Designing an antibody Fv against a putative partitioning-associated protein

The target is a putative partitioning-associated protein from Gammaproteobacteria.

Target sequence: MITDIDSIGIVTPVAFKEMLATGNVESASIQVSEKGLIIVLQLGASTRILGRSRGGARCFHSVDGAASVLLQHGIYQFNVDVEGWLPRTLTRNKGRSLLGKASDDL

Starting Fv, numbered sequentially along each chain: VH: QVQLQQSGAELSKPGASVKMSCKASGYTFEDYSMHWIKQRPGQGLEWIGYILLAVDYIEYNQNFKDKATLTADKSSSTAYMELSSLTSEDSAVYYCARGTLGIAYWGQGTTLTVSS VL: DIQLTQSPSSLAVSAGDNVTMSCKSSQSLLNILQGKNLLAWYQQKPGQSPKLLIYWGSTRASGVPDRFTGSGSGTDFTLTISRVQVEDLAIYYCHQQHKRYTFGGGTKLEIK

The predicted pose of the binder on its target:
């Protein structure tokens, strides 16, 4: 689990699309952070987190939400590392996580 | 509109160094890669290297790692290439080009002539 | 490093002809992450900077006429120009962005 998301470099959606188009994304993975699920990118020798256009890391409630973003960019192969993640279907006594949210984005 | 404006023609002597520039406009400079390409008279295109500005990563063609030095100034949206220990083999047109879907945006080229 | 071999080195045709030129790579150019071949074609007219024609092996760049067609995959790629026009006089280069970016040697197209 990533415990200091703000210490890791961010890549903007525009820069990410450019790096995909030029073959500079070596791998992608969905990982757990203290703020939710994130997309971690290997950009040459550098590791970056997919950010939002307005800044900051883009965080997700679910693997499906994060995977949807990768599929929208035409990425069909990626890793999922969910050690330390508690999906809503496994939080039996925390039913609020099953209700009241409109989006997979955090 | 994306524009890459390169510095003017250079005339240099063998053994000297030269630094040429590529000023970018019409886009967010640090979101894109910047490439440098060499073309000798009557010859094909030769990739020198690039800067991935979003991650501050530089990669060189092996043949140029002791010849070229790539830098950039994000505040002025300007990329630079310095060529050292010049020989007549370095006489060429040098292009900067922005990476995108392929390398779609090219500067006008800087002509370097190395003569004694 | 990935080598790109273009053939023929030159050809001369009449306006209105169809032409085909080849680019062969020493390694597959398929990017597994995206399922795209990272191969581009450029046109360089005399005295001009190169112009992108095709990327991802077969996708035309914006503003490129549909008479320019890219095809092939993996290691074998083809640029076809149908109904060649006088302004198509140029050298055509293939370029790979899979690993350590390289250019082919070029194919010179002349119009008789």

All structures and binding outcomes here come from prediction, not measurement.

Step 1 tries VH Tyr32Leu with VL Leu33Asn/Trp56Tyr, giving a loss in predicted affinity. In the starting design, VH Tyr32 rests on target Val14 and Glu18, while VL Leu33 lies against target Val25, Glu26, Ser27 and Ile75 and makes a backbone hydrogen bond with Tyr76. VL Trp56 has no lasting contact. The variant cannot be placed reliably, so the cause is unresolved. The start remains the current lead.

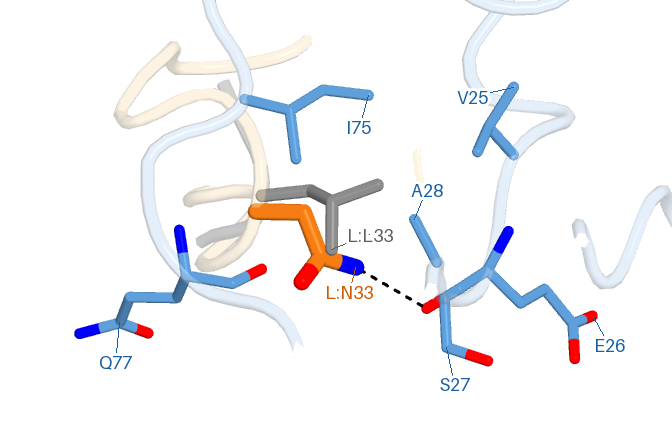
VL Leu33Asn, with the old side chain gray, the new one orange, and target residues including Val25, Glu26 and Ile75 blue. The close-ups each come from a single predicted structure, whose polar contacts are dashed; the text follows the consensus of the predictions, so the two can differ.

In step 2, VL Leu33Arg/Gln97Ser is predicted to leave binding about unchanged. Arginine trades leucine's broad contact for one with target Gly74, and serine loses glutamine's faint touch on target Ala21 to Gly23. Leucine therefore seems replaceable at VL 33, but neither edit is kept.

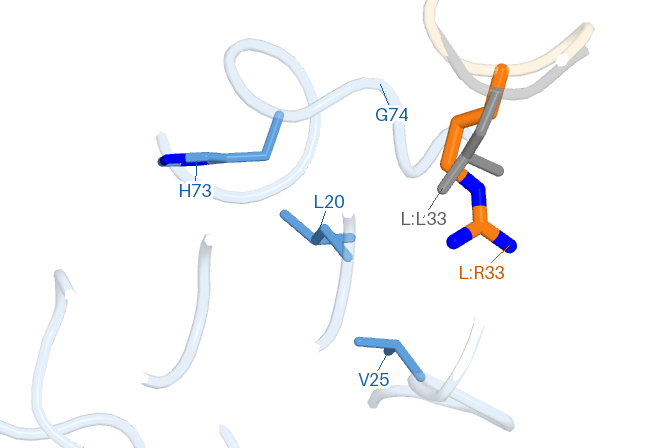
VL Leu33Arg near target Val25, His73 and Gly74, with the old binder laid onto the new pose.

The bottom line on step 3, VL Leu33Arg/Gln97Thr, is that predicted binding is essentially unaffected. Arginine now hydrogen-bonds to the backbone of target Val25 and Glu26, and threonine grazes Ala21 and Thr22. VH Ser33 replaces VH Tyr32 against target Glu18, and VH Leu101 leaves target Ala21. Gains and losses may cancel, and the current lead stands.

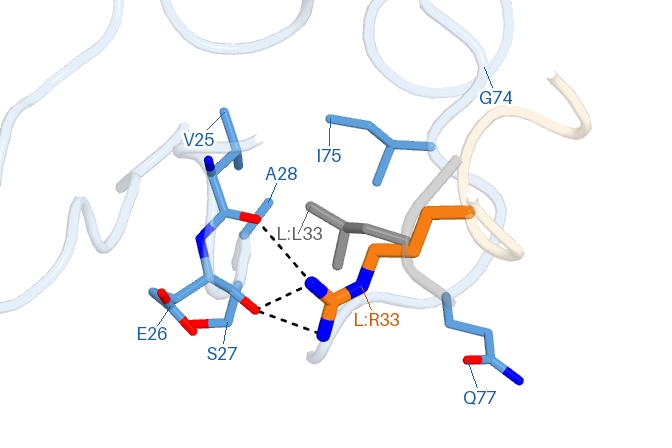
VL Leu33Arg beside target Val25, Glu26, Ser27 and Ile75.

In step 4, VH Tyr57His with VL Leu33Arg is expected to raise affinity above the current lead. The faint contact at VH 57 moves from target Ala45 to Asn24, and arginine hydrogen-bonds to the target's Val25 backbone. Target Thr22 gains contact with VH Leu52 but loses its bond to VL Tyr101. Arginine brought no gain with its earlier partners, so histidine may matter, though it is never tested alone. Both edits are carried forward.

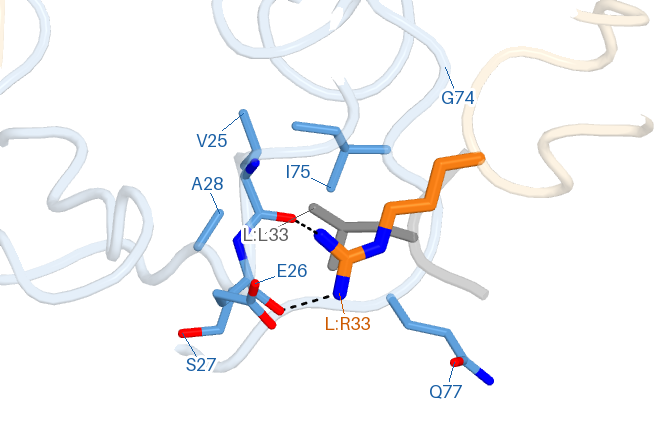
VL Leu33Arg with target Val25, Glu26, Gly74 and Ile75.

In step 5, the modelled interaction of the VH Val55Ile variant gains strength over the current lead. Both side chains sit against target Met19, Leu43, Ser46 and Arg48. Isoleucine keeps valine's beta branch and adds one carbon, so it plausibly fills this partly hydrophobic patch better. The edit is kept.

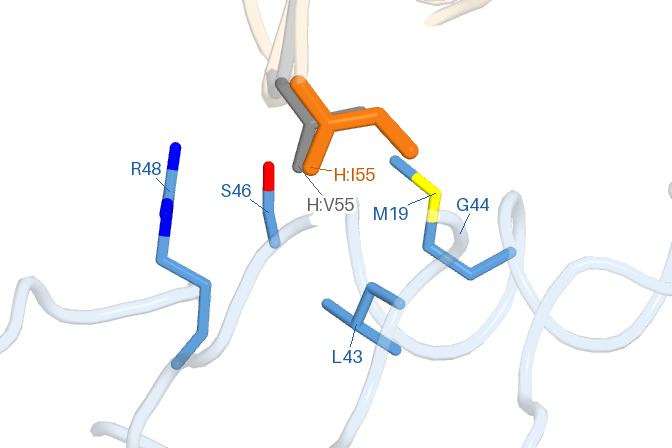
VH Val55Ile among target Met19, Leu43, Ser46 and Arg48.

Step 6, VH Tyr32Ala/Tyr50Leu/Leu52Asn, gives a large loss in predicted affinity. In the current lead, VH Tyr32 covers target Val14, VH Tyr50 meets target Thr22 and hydrogen-bonds to Asn24, and VH Leu52 spans target Met19, Thr22 and Asn24. No trustworthy pose emerges. Removing two rings and making a hydrophobic contact polar probably costs too much, and the edits are dropped.

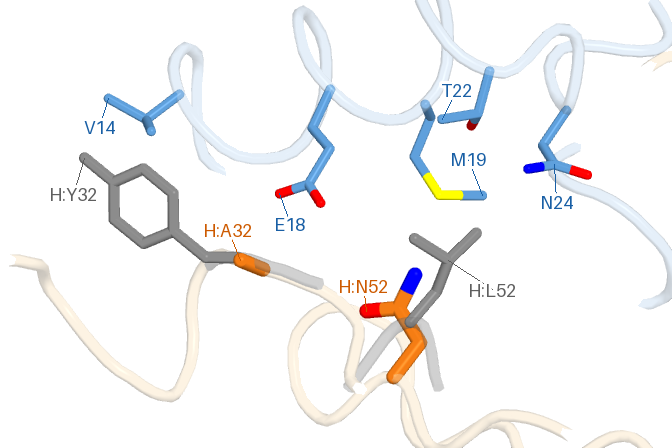
VH Tyr32Ala/Leu52Asn with target Val14, Glu18, Met19 and Asn24.

In step 7, VH Asp31His/Leu52Arg with VL Arg33Lys is predicted to weaken binding greatly. The edits replace the aspartate bonded to target Thr12, put a charge where leucine met target Met19, and shorten the side chain beside target Gly74. Any of these could hurt, and the modelled complex is too uncertain to separate them. None is kept.

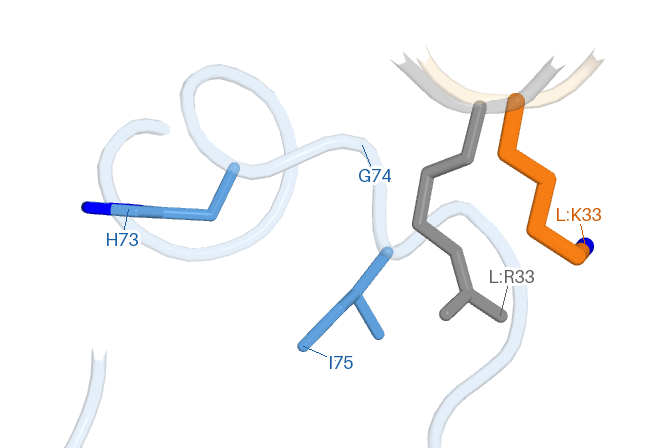
VL Arg33Lys near target His73, Gly74 and Ile75, with the variant laid onto the earlier design's pose.

For step 8, VH Ile55Val/Thr100Ser with VL Gln97Thr, the verdict is poorer predicted binding. Valine touches the same patch as isoleucine, VH 100 still grazes target Glu18, and VL 97 still grazes target Ala21. The contacts do not explain the loss, although undoing step 5 is a likely contributor. The current lead stays.

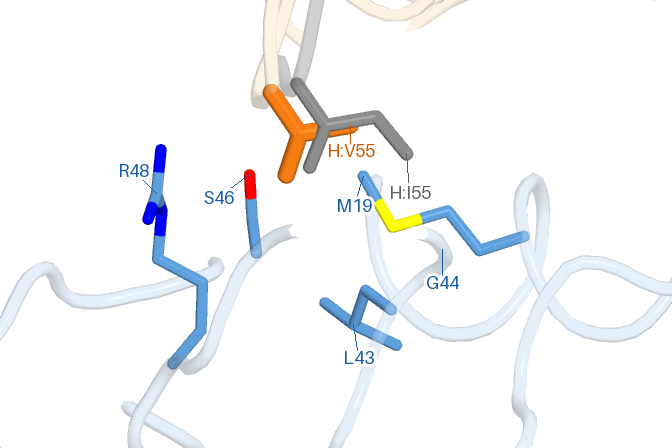
VH Ile55Val among target Met19, Leu43, Ser46 and Arg48.

In step 9, with VH Leu52His/Gly99Tyr and VL Tyr101Trp, the computed interaction loses much strength against the current lead. Histidine replaces the leucine on target Met19, while larger side chains arrive where VH Gly99 brushed target Glu18 and VL Tyr101 brushed target Ala21 and Thr22. Crowding is plausible, but there is no dependable pose to confirm it. The variant is discarded.

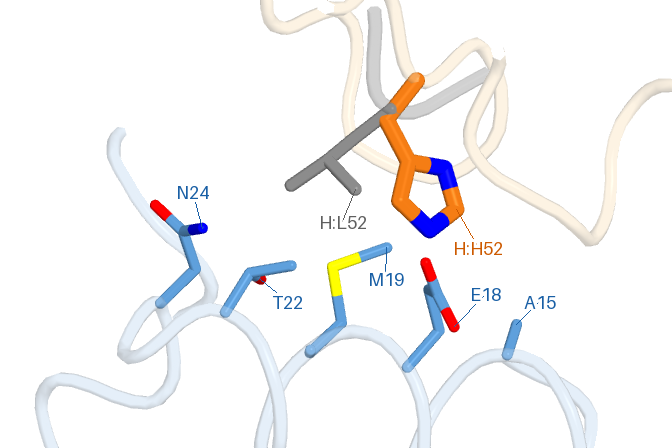
VH Leu52His near target Met19, Thr22 and Asn24, with the variant laid onto the earlier design's pose.

Step 10, VH Thr100Gly, gives roughly equal predicted affinity. Threonine only skimmed target Glu18, whereas glycine's backbone hydrogen-bonds to it. However, VH Ser33, Tyr50 and Leu52 lose their packing against target Glu18, Thr22 and Met19, respectively, which may offset the bond. The edit is not adopted here.

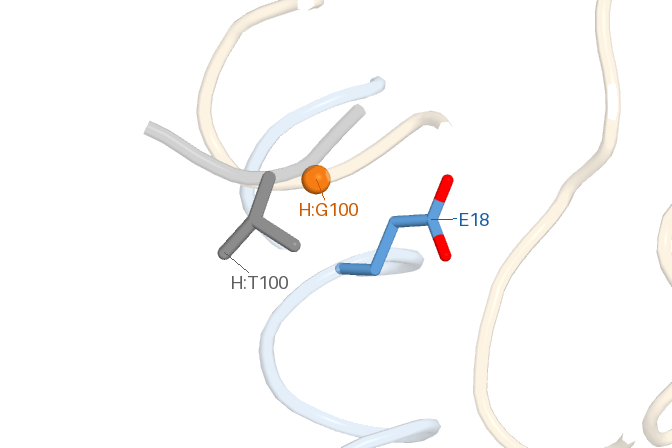
VH Thr100Gly beside target Glu18.

In step 11, VH Thr100Gly with VL Leu38Phe/His98Val is predicted to strengthen binding. Glycine again bonds to target Glu18, and phenylalanine reaches target Ala21 where leucine had no steady contact. VL 98 stays out of contact. Since glycine alone was neutral, a ring covering alanine's methyl group is an attractive explanation, though it is not isolated. All three edits join the current lead.

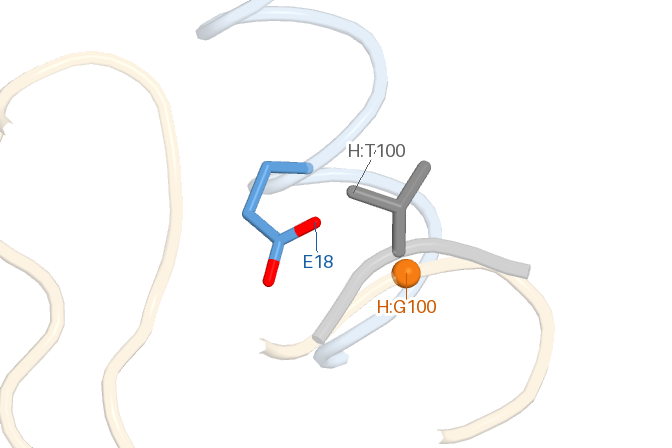
VH Thr100Gly and the target's Glu18.

Step 12, VH Tyr50Arg/Ile55Leu/Gly99Tyr, comes down to much poorer predicted binding. It removes the tyrosine bonded to target Asn24, changes the branching against target Met19 and Leu43, and adds a ring near target Glu18. The variant has no reliable placement, so we cannot judge leucine at VH 55 by itself. Nothing is carried forward.

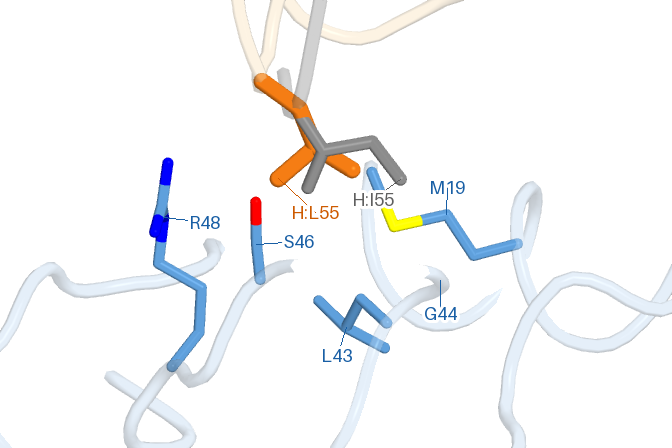
VH Ile55Leu with target Met19, Leu43, Ser46 and Arg48.

In step 13, VH Ile55Glu with VL Tyr101His is expected to drop affinity far below the current lead. Glutamate forms a salt bridge with target Arg48 and still touches Met19, but gives up Leu43 and Ser46. Histidine only skims target Thr22, and among other shifts VH Asp31 loses its bond to target Thr12. The charge pair apparently cannot repay these losses, and both edits are dropped.

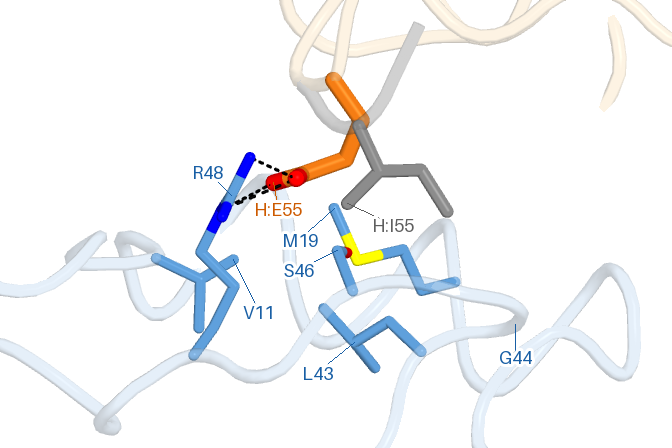
VH Ile55Glu with target Met19, Leu43, Ser46 and Arg48.

In step 14, the modelled interaction of VH Leu52Ile/Ile55Val/Gly100Thr is far weaker than that of the current lead. VH Ile52 retains target Met19 but loses Thr22 and Asn24, suggesting that shape matters even between isomers. Valine offers less bulk to the same patch, and threonine forfeits the backbone bond to target Glu18. These costs may add up, and the edits are set aside.

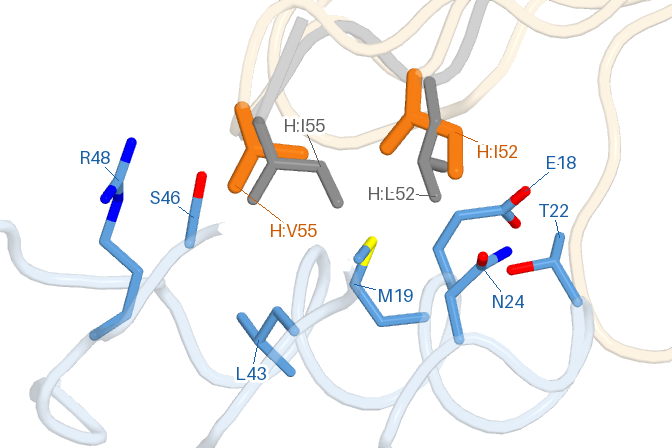
VH Leu52Ile/Ile55Val with target Met19, Thr22, Asn24 and Leu43.

Step 15, VH Glu30Thr/Ile55Val with VL Tyr101Asn, gives a loss in predicted affinity. VH 30 has no steady contact either way, valine keeps isoleucine's partners, and asparagine loses tyrosine's light touch on target Ala21 and Thr22. VH Leu52 also leaves target Met19 and Thr22. New contacts elsewhere, including VH Leu101 on target Ala21, seem not to compensate, and the current lead holds.

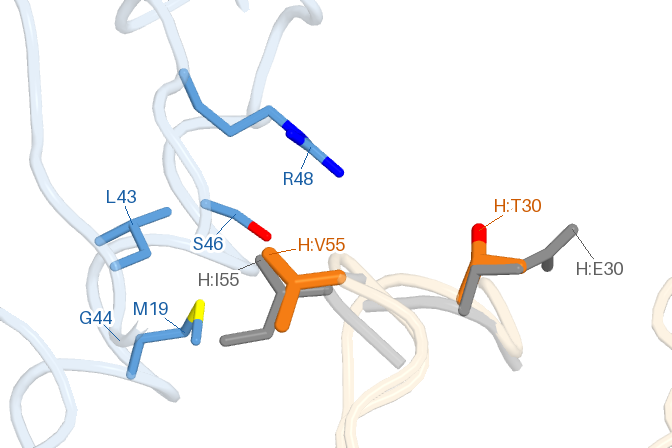
VH Glu30Thr/Ile55Val with target Met19, Leu43, Ser46 and Arg48.

In step 16, VH Ile55Glu/Gly99His is predicted to weaken binding sharply. A charge replaces the isoleucine against target Met19 and Leu43, and a ring replaces the glycine near target Glu18. The new contacts cannot be assigned with confidence, but both kinds of change appeared in earlier large losses. Neither is kept.

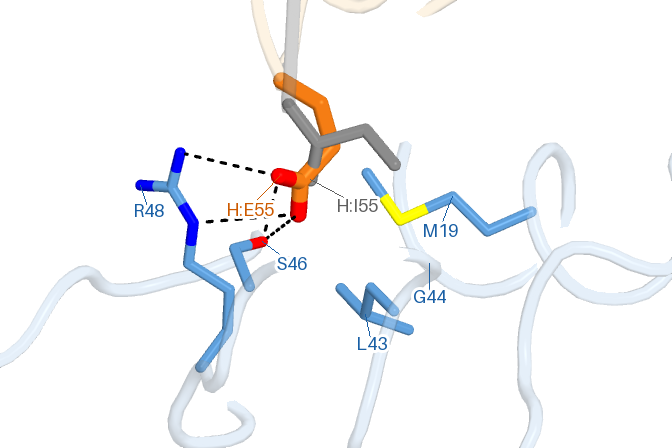
VH Ile55Glu near target Met19, Leu43 and Arg48.

The bottom line on step 17, VL Leu29Val/Gly57Ala/Gln97Ser, is improved predicted binding. VL 29 and 57 make no steady contact before or after, and serine grazes target Ala21 as glutamine did. Their own contacts do not explain the gain. VL Gln34 acquires a hydrogen bond to the backbone of target His73, perhaps through a small loop adjustment. All three edits are carried forward.

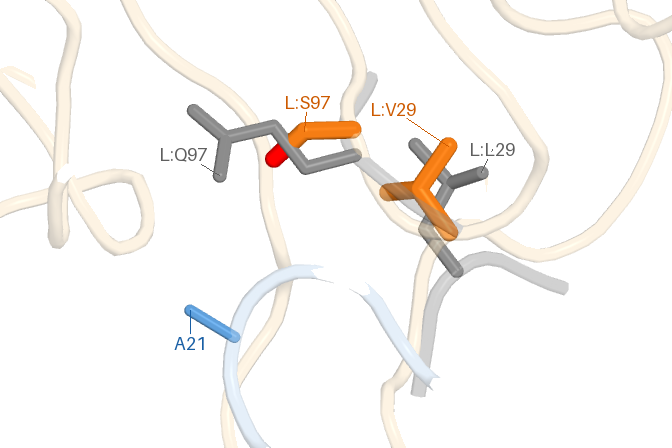
VL Leu29Val/Gln97Ser with target Ala21.

In step 18, the VH Gly99Arg variant's affinity is expected to sink far below the current lead. Glycine brushed target Glu18, and arginine only brushes Glu18, Ala21 and Thr22, forming no salt bridge. VH Gly100 loses its bond to target Glu18, VH Asp31 leaves target Val14, and contacts around target Asn24 rearrange. This single edit suggests little room at VH 99, consistent with the tyrosine and histidine variants. It is rejected.

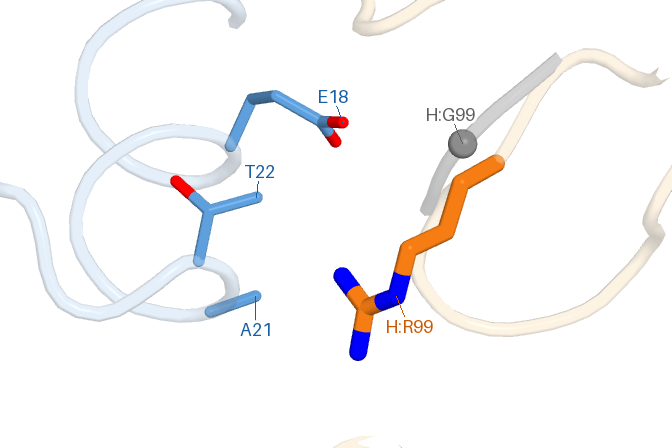
VH Gly99Arg with target Glu18, Ala21 and Thr22.

The best design overall comes from step 17 and carries VH Val55Ile/Tyr57His/Thr100Gly and VL Leu29Val/Leu33Arg/Leu38Phe/Gly57Ala/Gln97Ser/His98Val. It is predicted to bind far better than the start, with a confidently modelled interface.

Final sequence: VH: QVQLQQSGAELSKPGASVKMSCKASGYTFEDYSMHWIKQRPGQGLEWIGYILLAIDHIEYNQNFKDKATLTADKSSSTAYMELSSLTSEDSAVYYCARGGLGIAYWGQGTTLTVSS VL: DIQLTQSPSSLAVSAGDNVTMSCKSSQSVLNIRQGKNFLAWYQQKPGQSPKLLIYWASTRASGVPDRFTGSGSGTDFTLTISRVQVEDLAIYYCHQSVKRYTFGGGTKLEIK

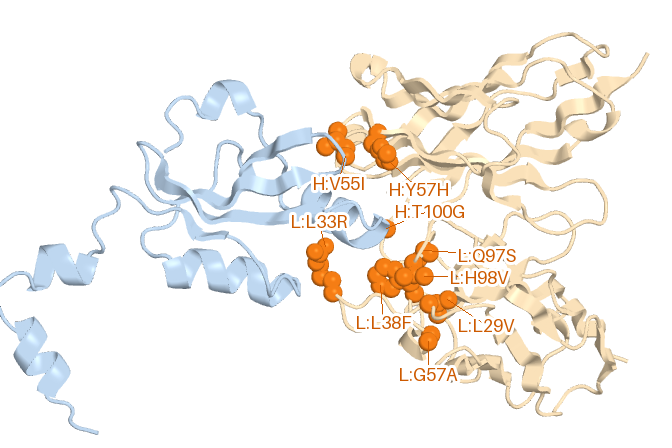
The whole final complex, with the target pale blue, the binder pale orange and side chains that differ from the start as orange spheres.

The predictions favor a binder that covers target Met19 with well-fitted hydrophobic side chains. Isoleucine at VH 55, which also reaches target Leu43, Ser46 and Arg48, has the clearest support. Leucine at VH 52 and tyrosine at VH 50 extend the contact to target Thr22 and Asn24, though they were only changed alongside other residues. VH Asp31 and Tyr32 supply a hydrogen bond to target Thr12 and a ring against Val14, while the small VH Ser33 and Gly100 bond to target Glu18.

On VL, the favored design places an aromatic ring at 38 against target Ala21, and long hydrogen-bond donors at 33 and 34 against the backbone of target Val25 and His73, although VL 33 also tolerates leucine. The predictions argue most directly against bulk at VH 99, where glycine is preferred. They also disfavor shrinking VH 55 to valine and, in combined edits, replacing VH Tyr50 or Leu52 or trading the hydrophobic fit at VH 55 for a salt bridge.